Designing a minibinder against a Streptomyces ChrR-like cupin

A phenylalanine on a loop marks this binding site, next to strands lined with leucines, valines and a tyrosine. The target is a ChrR-like cupin domain-containing protein from Streptomyces sp. NRRL WC-3618, and a 68-residue minibinder meets it with two helices. All structures and binding effects here are computed predictions, not measurements.

Target sequence: MLSDPGTYEYVEPARFGRERSLLIGRHSGPDGPAAAVMHCLPGAKAPSHLHPGFELIYVLSGELETDGGVYAAGSLLVMPPNSVHAPRSPKGCVGLVVWERPVQVV

Starting binder: MKKTVAEMREFLERAKRILREAAERIFDILERIERGEDSEKYRKELHQIHNDLLELLRSFRKYLKIKQ

A model of the two together, with the target as the first chain:
């Protein structure tokens, strides 16, 4: 449930080389479900992290790289609970991401 | 009862369509606001898009539990 969708604002995450993530909505504080448009600059990398809930990643432009391969625009990645990955984006990408709970660095 | 390959394909294609349409609408809304429209005009619609995306996410949880 979305109690206050907030604003669609650019939120620059300070880590992982991501620039200007656009938060679409947030439920019940920083640990609740949320969705964002994520803008990854060329060379973006995330440390290895665990998904405590489901996360969907839909690639809108560019490419996202995981141990499973290279995913271009139109790709949907489904991250089930307890999955771990360390995605990167050498060329940059934009994605629509929806998650039940924020990731945990491992 | 397990799902067929055709049912899985339909589920995934529907999910992708929902995600693409949401993204297109979000970007259209942003463009309109950047051109000067009042963002409050779109608050309810952005809220609904967010809820639709969360419902899609929940459908994956249900679908994967049924898939054995």
């Amino acid at each position: 449930m979305l109690s206050d969708p907030g604003t669609y604002e650019y939120v620059e995450p300070a880590r992982f080389g991501r620039e200007r993530s656009l938060l679409i909505g947030r439920h019940s504080g920083p640990d609740g479900p949320a969705a964002a448009v994520m803008h990854c600059l060329p060379g973006a990398k995330a440390p290895s992290h665990l998904h405590p809930g489901f996360e969907l990643i839909y690639v809108l432009s560019g490419e996202l790289e995981t141990d499973g391969g290279v995913y271009a625009a139109g790709s949907l990645l489904v991250m089930p609970p307890n999955s771990v990955h360390a995605p990167r984006s050498p060329k940059g990408c934009v994605g629509l991401v929806v998650w039940e709970r924020p990731v945990q660095v491992v | 009862m397990k799902k067929t390959v055709a049912e899985m394909r339909e589920f995934l294609e529907r999910a992708k369509r929902i995600l693409r349409e949401a993204a297109e609408r979000i970007f259209d809304i942003l463009e309109r606001i950047e051109r000067g429209e009042d963002s409050e005009k779109y608050r309810k619609e952005l809220h609904q898009i967010h809820n639709d995306l969360l419902e899609l996410l929940r459908s994956f949880r249900k679908y994967l539990k049924i898939k054995q």

Each trial edits the parent, the best design so far, and only helpful trials carry forward. Residues belong to the binder unless marked as the target's.

Trial 1. What does S39→V + H47→Y + R61→S do?

Prediction: The set is very harmful. On helix 2, V39 only grazes target Y8, and Y47 inherits the contact with target L2. S61 still touches target F54 but loses arginine's salt bridge to target E100, a plausible cost.

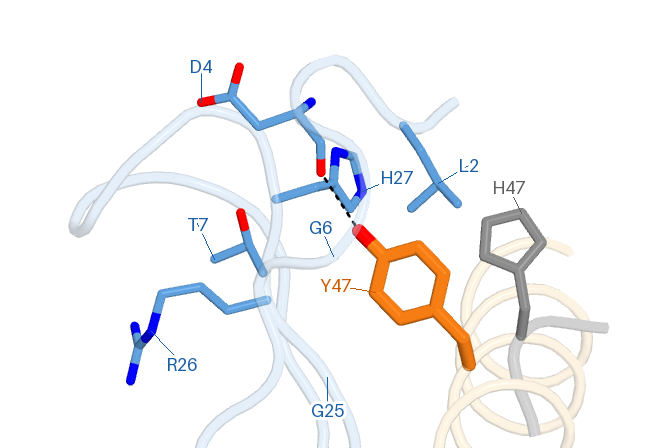
H47→Y near target L2 and H27, with the old side chain gray, the new one orange and target residues blue. Dashes in these pictures mark polar contacts in a single prediction; the description keeps to bonds found in a majority of the models.

Trial 2. How does L54→F + L57→I fare?

Prediction: It is strongly harmful. In the parent's helix 2, L54 rests on target P33, while L57 nestles among target F54, E55, L56, V98, W99 and E100. The variant cannot be placed reliably, leaving the cause unclear.

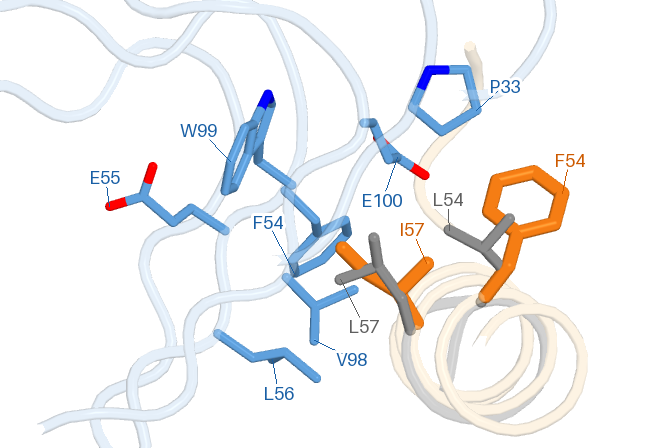
L54→F + L57→I near target P33, F54 and W99.

Trial 3. What about L57→K + L64→M?

Prediction: This is very harmful, and no dependable binding arrangement emerges. Lysine probably suits the largely nonpolar surroundings of L57 poorly, although replacing loop residue L64, which touches target F54, may contribute.

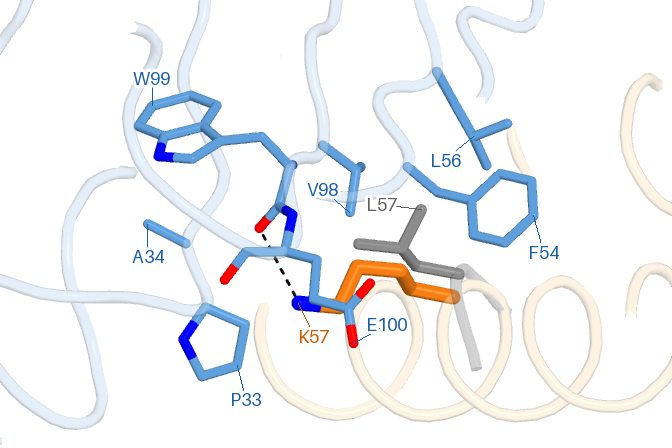
L57→K among target F54, L56 and V98.

Trial 4. What follows from H50→Y + L57→I + L64→I?

Prediction: The combination is helpful and becomes the parent. On helix 2, Y50 keeps histidine's contacts with target G25 and A34 and adds target R26, H27 and A35. It also hydrogen-bonds to target H27 and the backbones of target H27 and P33. Both isoleucines retain the leucines' partners, so tyrosine's longer reach is the likeliest explanation, though it is not tested alone.

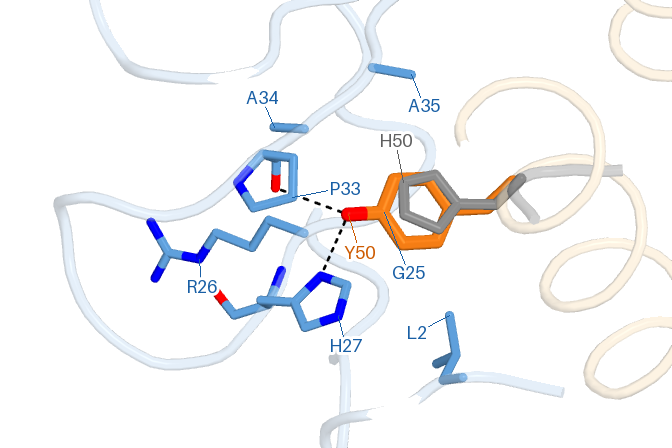
H50→Y near target H27, P33 and A34.

Trial 5. How does A15→I + L19→I + R20→K compare?

Prediction: These helix 1 edits are highly harmful together. I15 meets target L76 more fully, and K20 stays against target Y58. Position 19 keeps target Y58 but loses target L76 and L96, suggesting that leucine's shape spans these strands better.

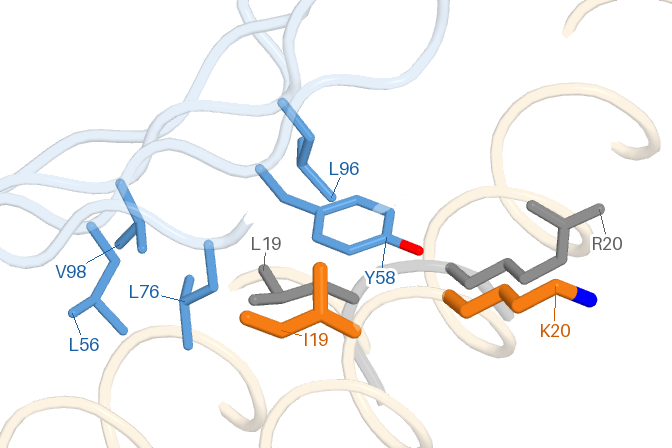
L19→I + R20→K near target Y58, L76 and L96.

Trial 6. What happens with L46→P + I57→V + F60→N?

Prediction: The set is very harmful, and the binder shifts. Position 46 leaves target Y8, the smaller V57 loses target E55, V98 and W99, and N60 gives up phenylalanine's hold on target F54, L56 and V78. Lost nonpolar packing probably matters, and proline may distort helix 2.

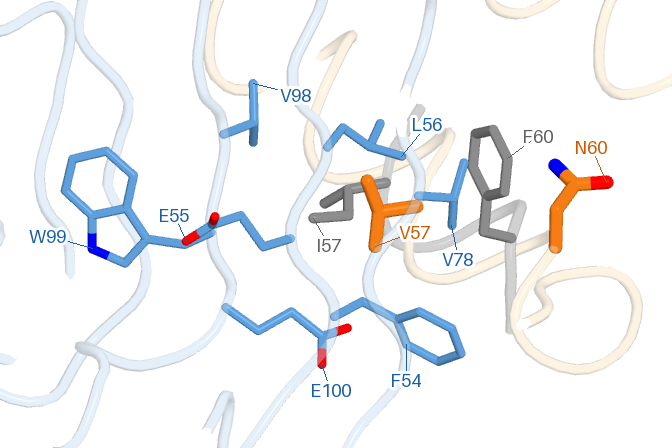
I57→V + F60→N near target F54, L56 and V78.

Trial 7. What does A15→N + H47→F + R61→A do?

Prediction: It is severely harmful, leaving the binder's placement uncertain. The parent's A15 and H47 only brush target L76 and G6, respectively. Alanine cannot reproduce R61's salt bridge to target E100, which makes that edit a suspect.

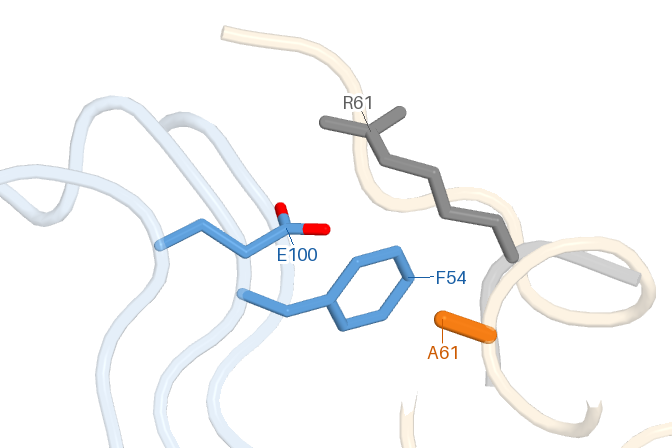
R61→A, overlaid on the parent's pose, near target F54 and E100.

Trial 8. How does L19→Y + R20→F + I57→M fare?

Prediction: The trio is very harmful. L19 and R20 both lie against target Y58, where two new rings might crowd each other, and methionine reshapes the contact beside target V98. Without a trustworthy modelled complex, the cause stays open.

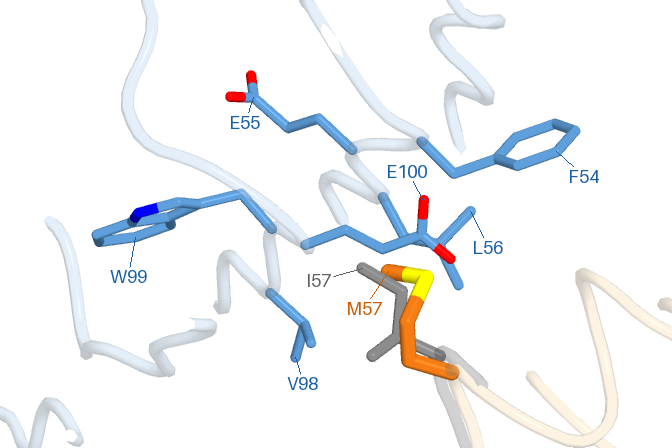
I57→M among target F54, V98 and W99.

Trial 9. What about L46→F + H47→Y + L53→K?

Prediction: This is strongly harmful, and the binder finds no convincing placement. L53, on helix 2, covers target L96 and V98, where burying a charge is probably costly. Larger rings near target Y8 and G6 could also interfere.

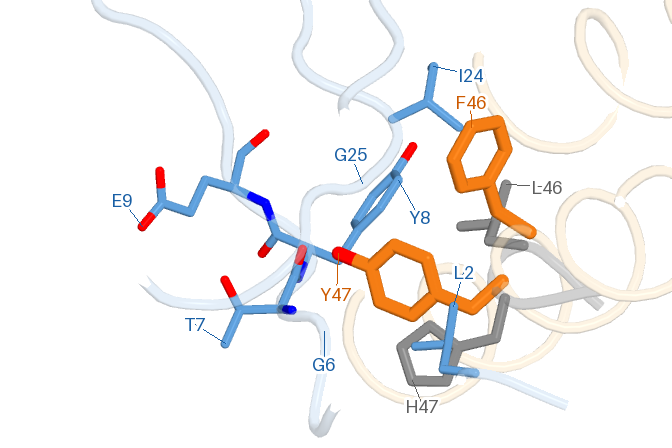
L46→F + H47→Y, overlaid on the parent's pose, near target G6 and Y8.

Trial 10. What follows from A23→V + Y50→A + R58→Y?

Prediction: Together they are very harmful. On helix 1, V23 adds target Y58 and L96 to alanine's contact with target L60, while position 58 stays peripheral. A50 loses tyrosine's hydrogen bonds and most of its packing. That loss probably hurts, and valine's bulk may too.

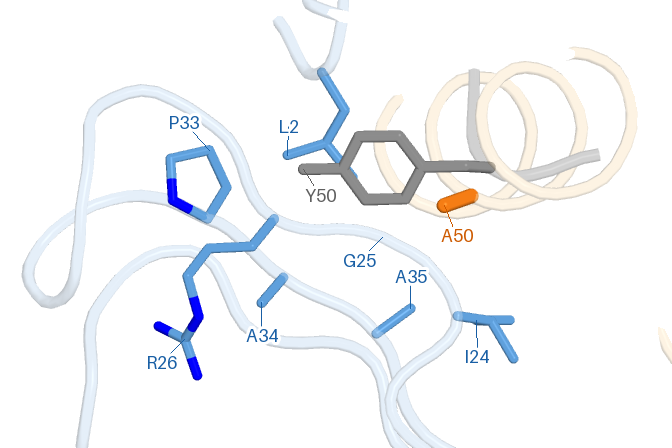
Y50→A near target G25, P33 and A35.

Trial 11. How does H47→I + R61→N compare?

Prediction: The pair is highly harmful. I47 loses a faint contact with target G6. N61 still touches target F54, but a hydrogen bond to target E100 replaces the salt bridge, suggesting that a neutral partner cannot stand in for the charge.

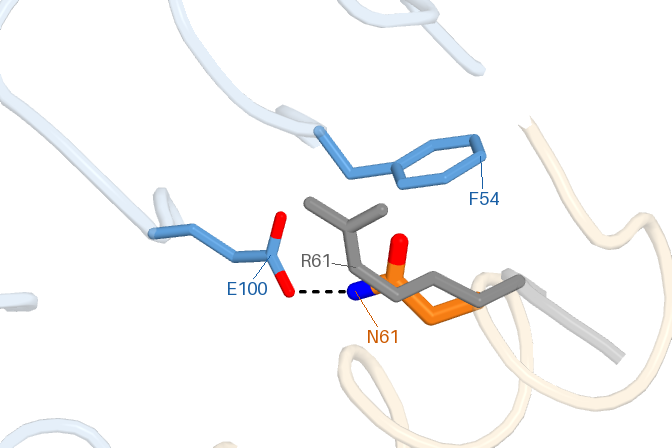
R61→N beside target F54 and E100.

Trial 12. What happens with K16→F + I64→V?

Prediction: The change is very harmful. F16, on helix 1, keeps target Y58 and L76, and V64 keeps target F54. However, the binder moves, separating L19 from target L96 and F27 from target V37. Keeping local partners may not preserve the overall fit.

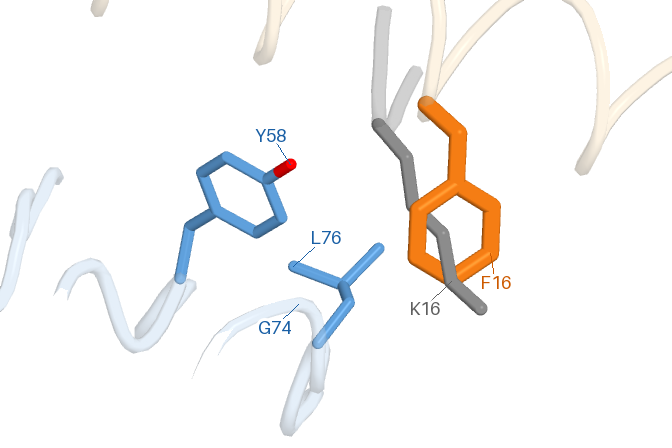
K16→F near target Y58, G74 and L76.

Trial 13. What does A23→G + H47→N do?

Prediction: The pair is helpful and gives the new parent. G23 only skims target L60, where alanine sat snugly, and N47 has no lasting target contact. Elsewhere, L19 gains target L56, F27 trades target L60 for V94, and I26 leaves target I24. Y50 gains a hydrogen bond to target S28 and loses one to the backbone of target H27. Removing a methyl group may let helix 1 settle differently, but neither edit is isolated.

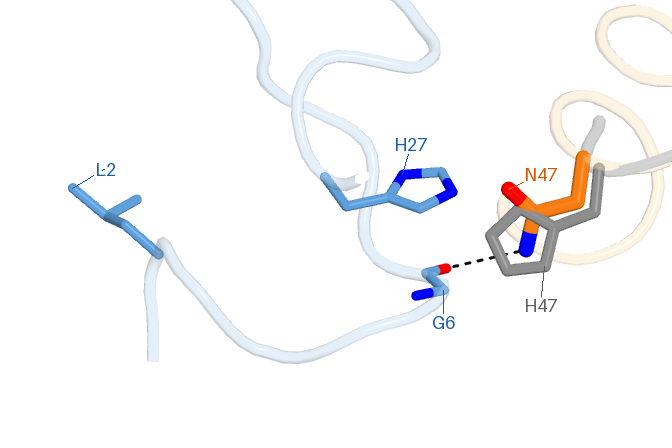
H47→N near target L2, G6 and H27.

Trial 14. How does R20→K + A22→S + E24→L fare?

Prediction: The set is harmless but about level with the parent, which stays. On helix 1, K20 preserves the contact with target Y58, and S22 grazes target L96 as alanine does. L24 sits more firmly against target L60 without an overall gain.

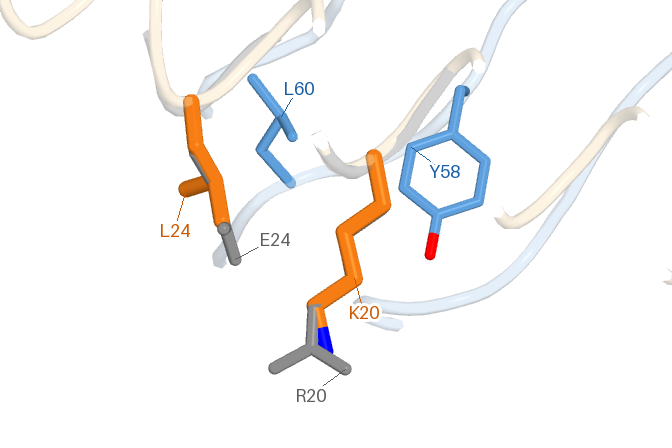
R20→K + E24→L beside target Y58 and L60.

Trial 15. What about E31→L + E34→I + L53→F?

Prediction: This is strongly harmful. F53 keeps target L96 and V98 and adds target A35, while L19 loses target L56 and I26 loses target V37. The ring may wedge helix 1 away. Positions 31 and 34 stay off the interface, but replacing their charges with nonpolar groups could affect the binder itself.

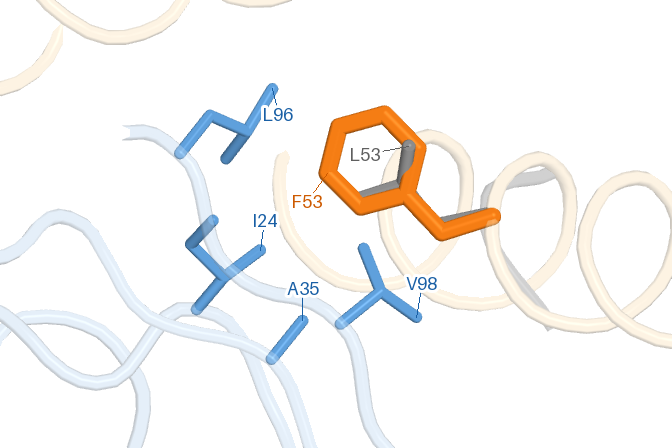
L53→F near target A35, L96 and V98.

Trial 16. What follows from F27→I + L30→S + L54→F?

Prediction: The combination is harmless, with no clear gain, so the parent stays. Position 27 exchanges target H39 and V94 for V37, and position 30 remains unengaged. F54 adds target A34 to its contact with target P33, perhaps offsetting Y50's loss of target A34 and of its hydrogen bonds.

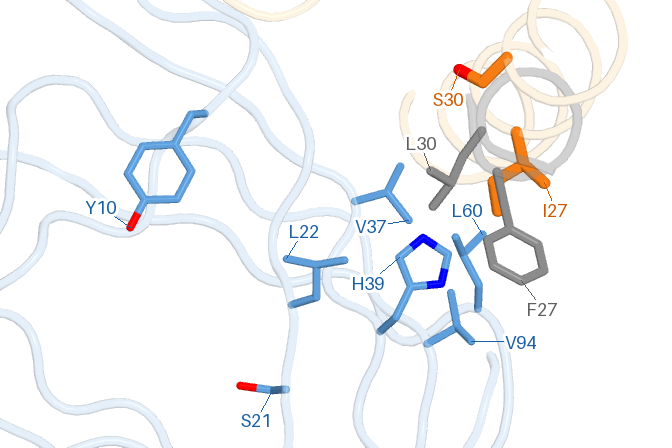
F27→I + L30→S near target V37, H39 and V94.

The best design comes from trial 13 and carries A23→G + H47→N + H50→Y + L57→I + L64→I. It is predicted to be far better than the start.

Final binder: MKKTVAEMREFLERAKRILREAGERIFDILERIERGEDSEKYRKELNQIYNDLLELIRSFRKYIKIKQ

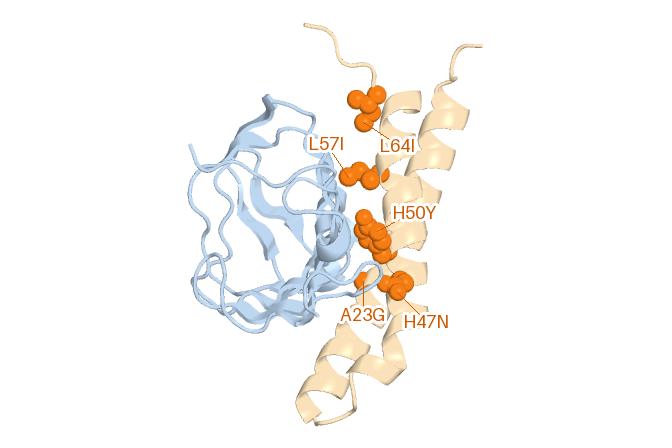
The final complex, with the target pale blue, the binder pale orange and side chains that differ from the start as orange spheres.

The predictions favor a nonpolar face over the target's strands: leucines at 19 and 53 against target L96, isoleucine or leucine at 57, and phenylalanine at 60, with I64 and I66 helping to cover target F54. Around that face, they favor tyrosine at 50 for hydrogen bonds near target S28 and P33, and arginine at 61 opposite target E100. Long, flexible lysine or arginine side chains at 16 and 20 suit target Y58, and position 23 appears best kept small.

Because every trial combines edits, the warnings are inferences. The predictions disfavor charges at 53 or 57, rings at 16, 19 or 53, proline within helix 2, and shrinking Y50 or F60. They also disfavor a neutral residue at 61 and a bulky hydrophobic one at 47, although these two effects cannot be cleanly separated.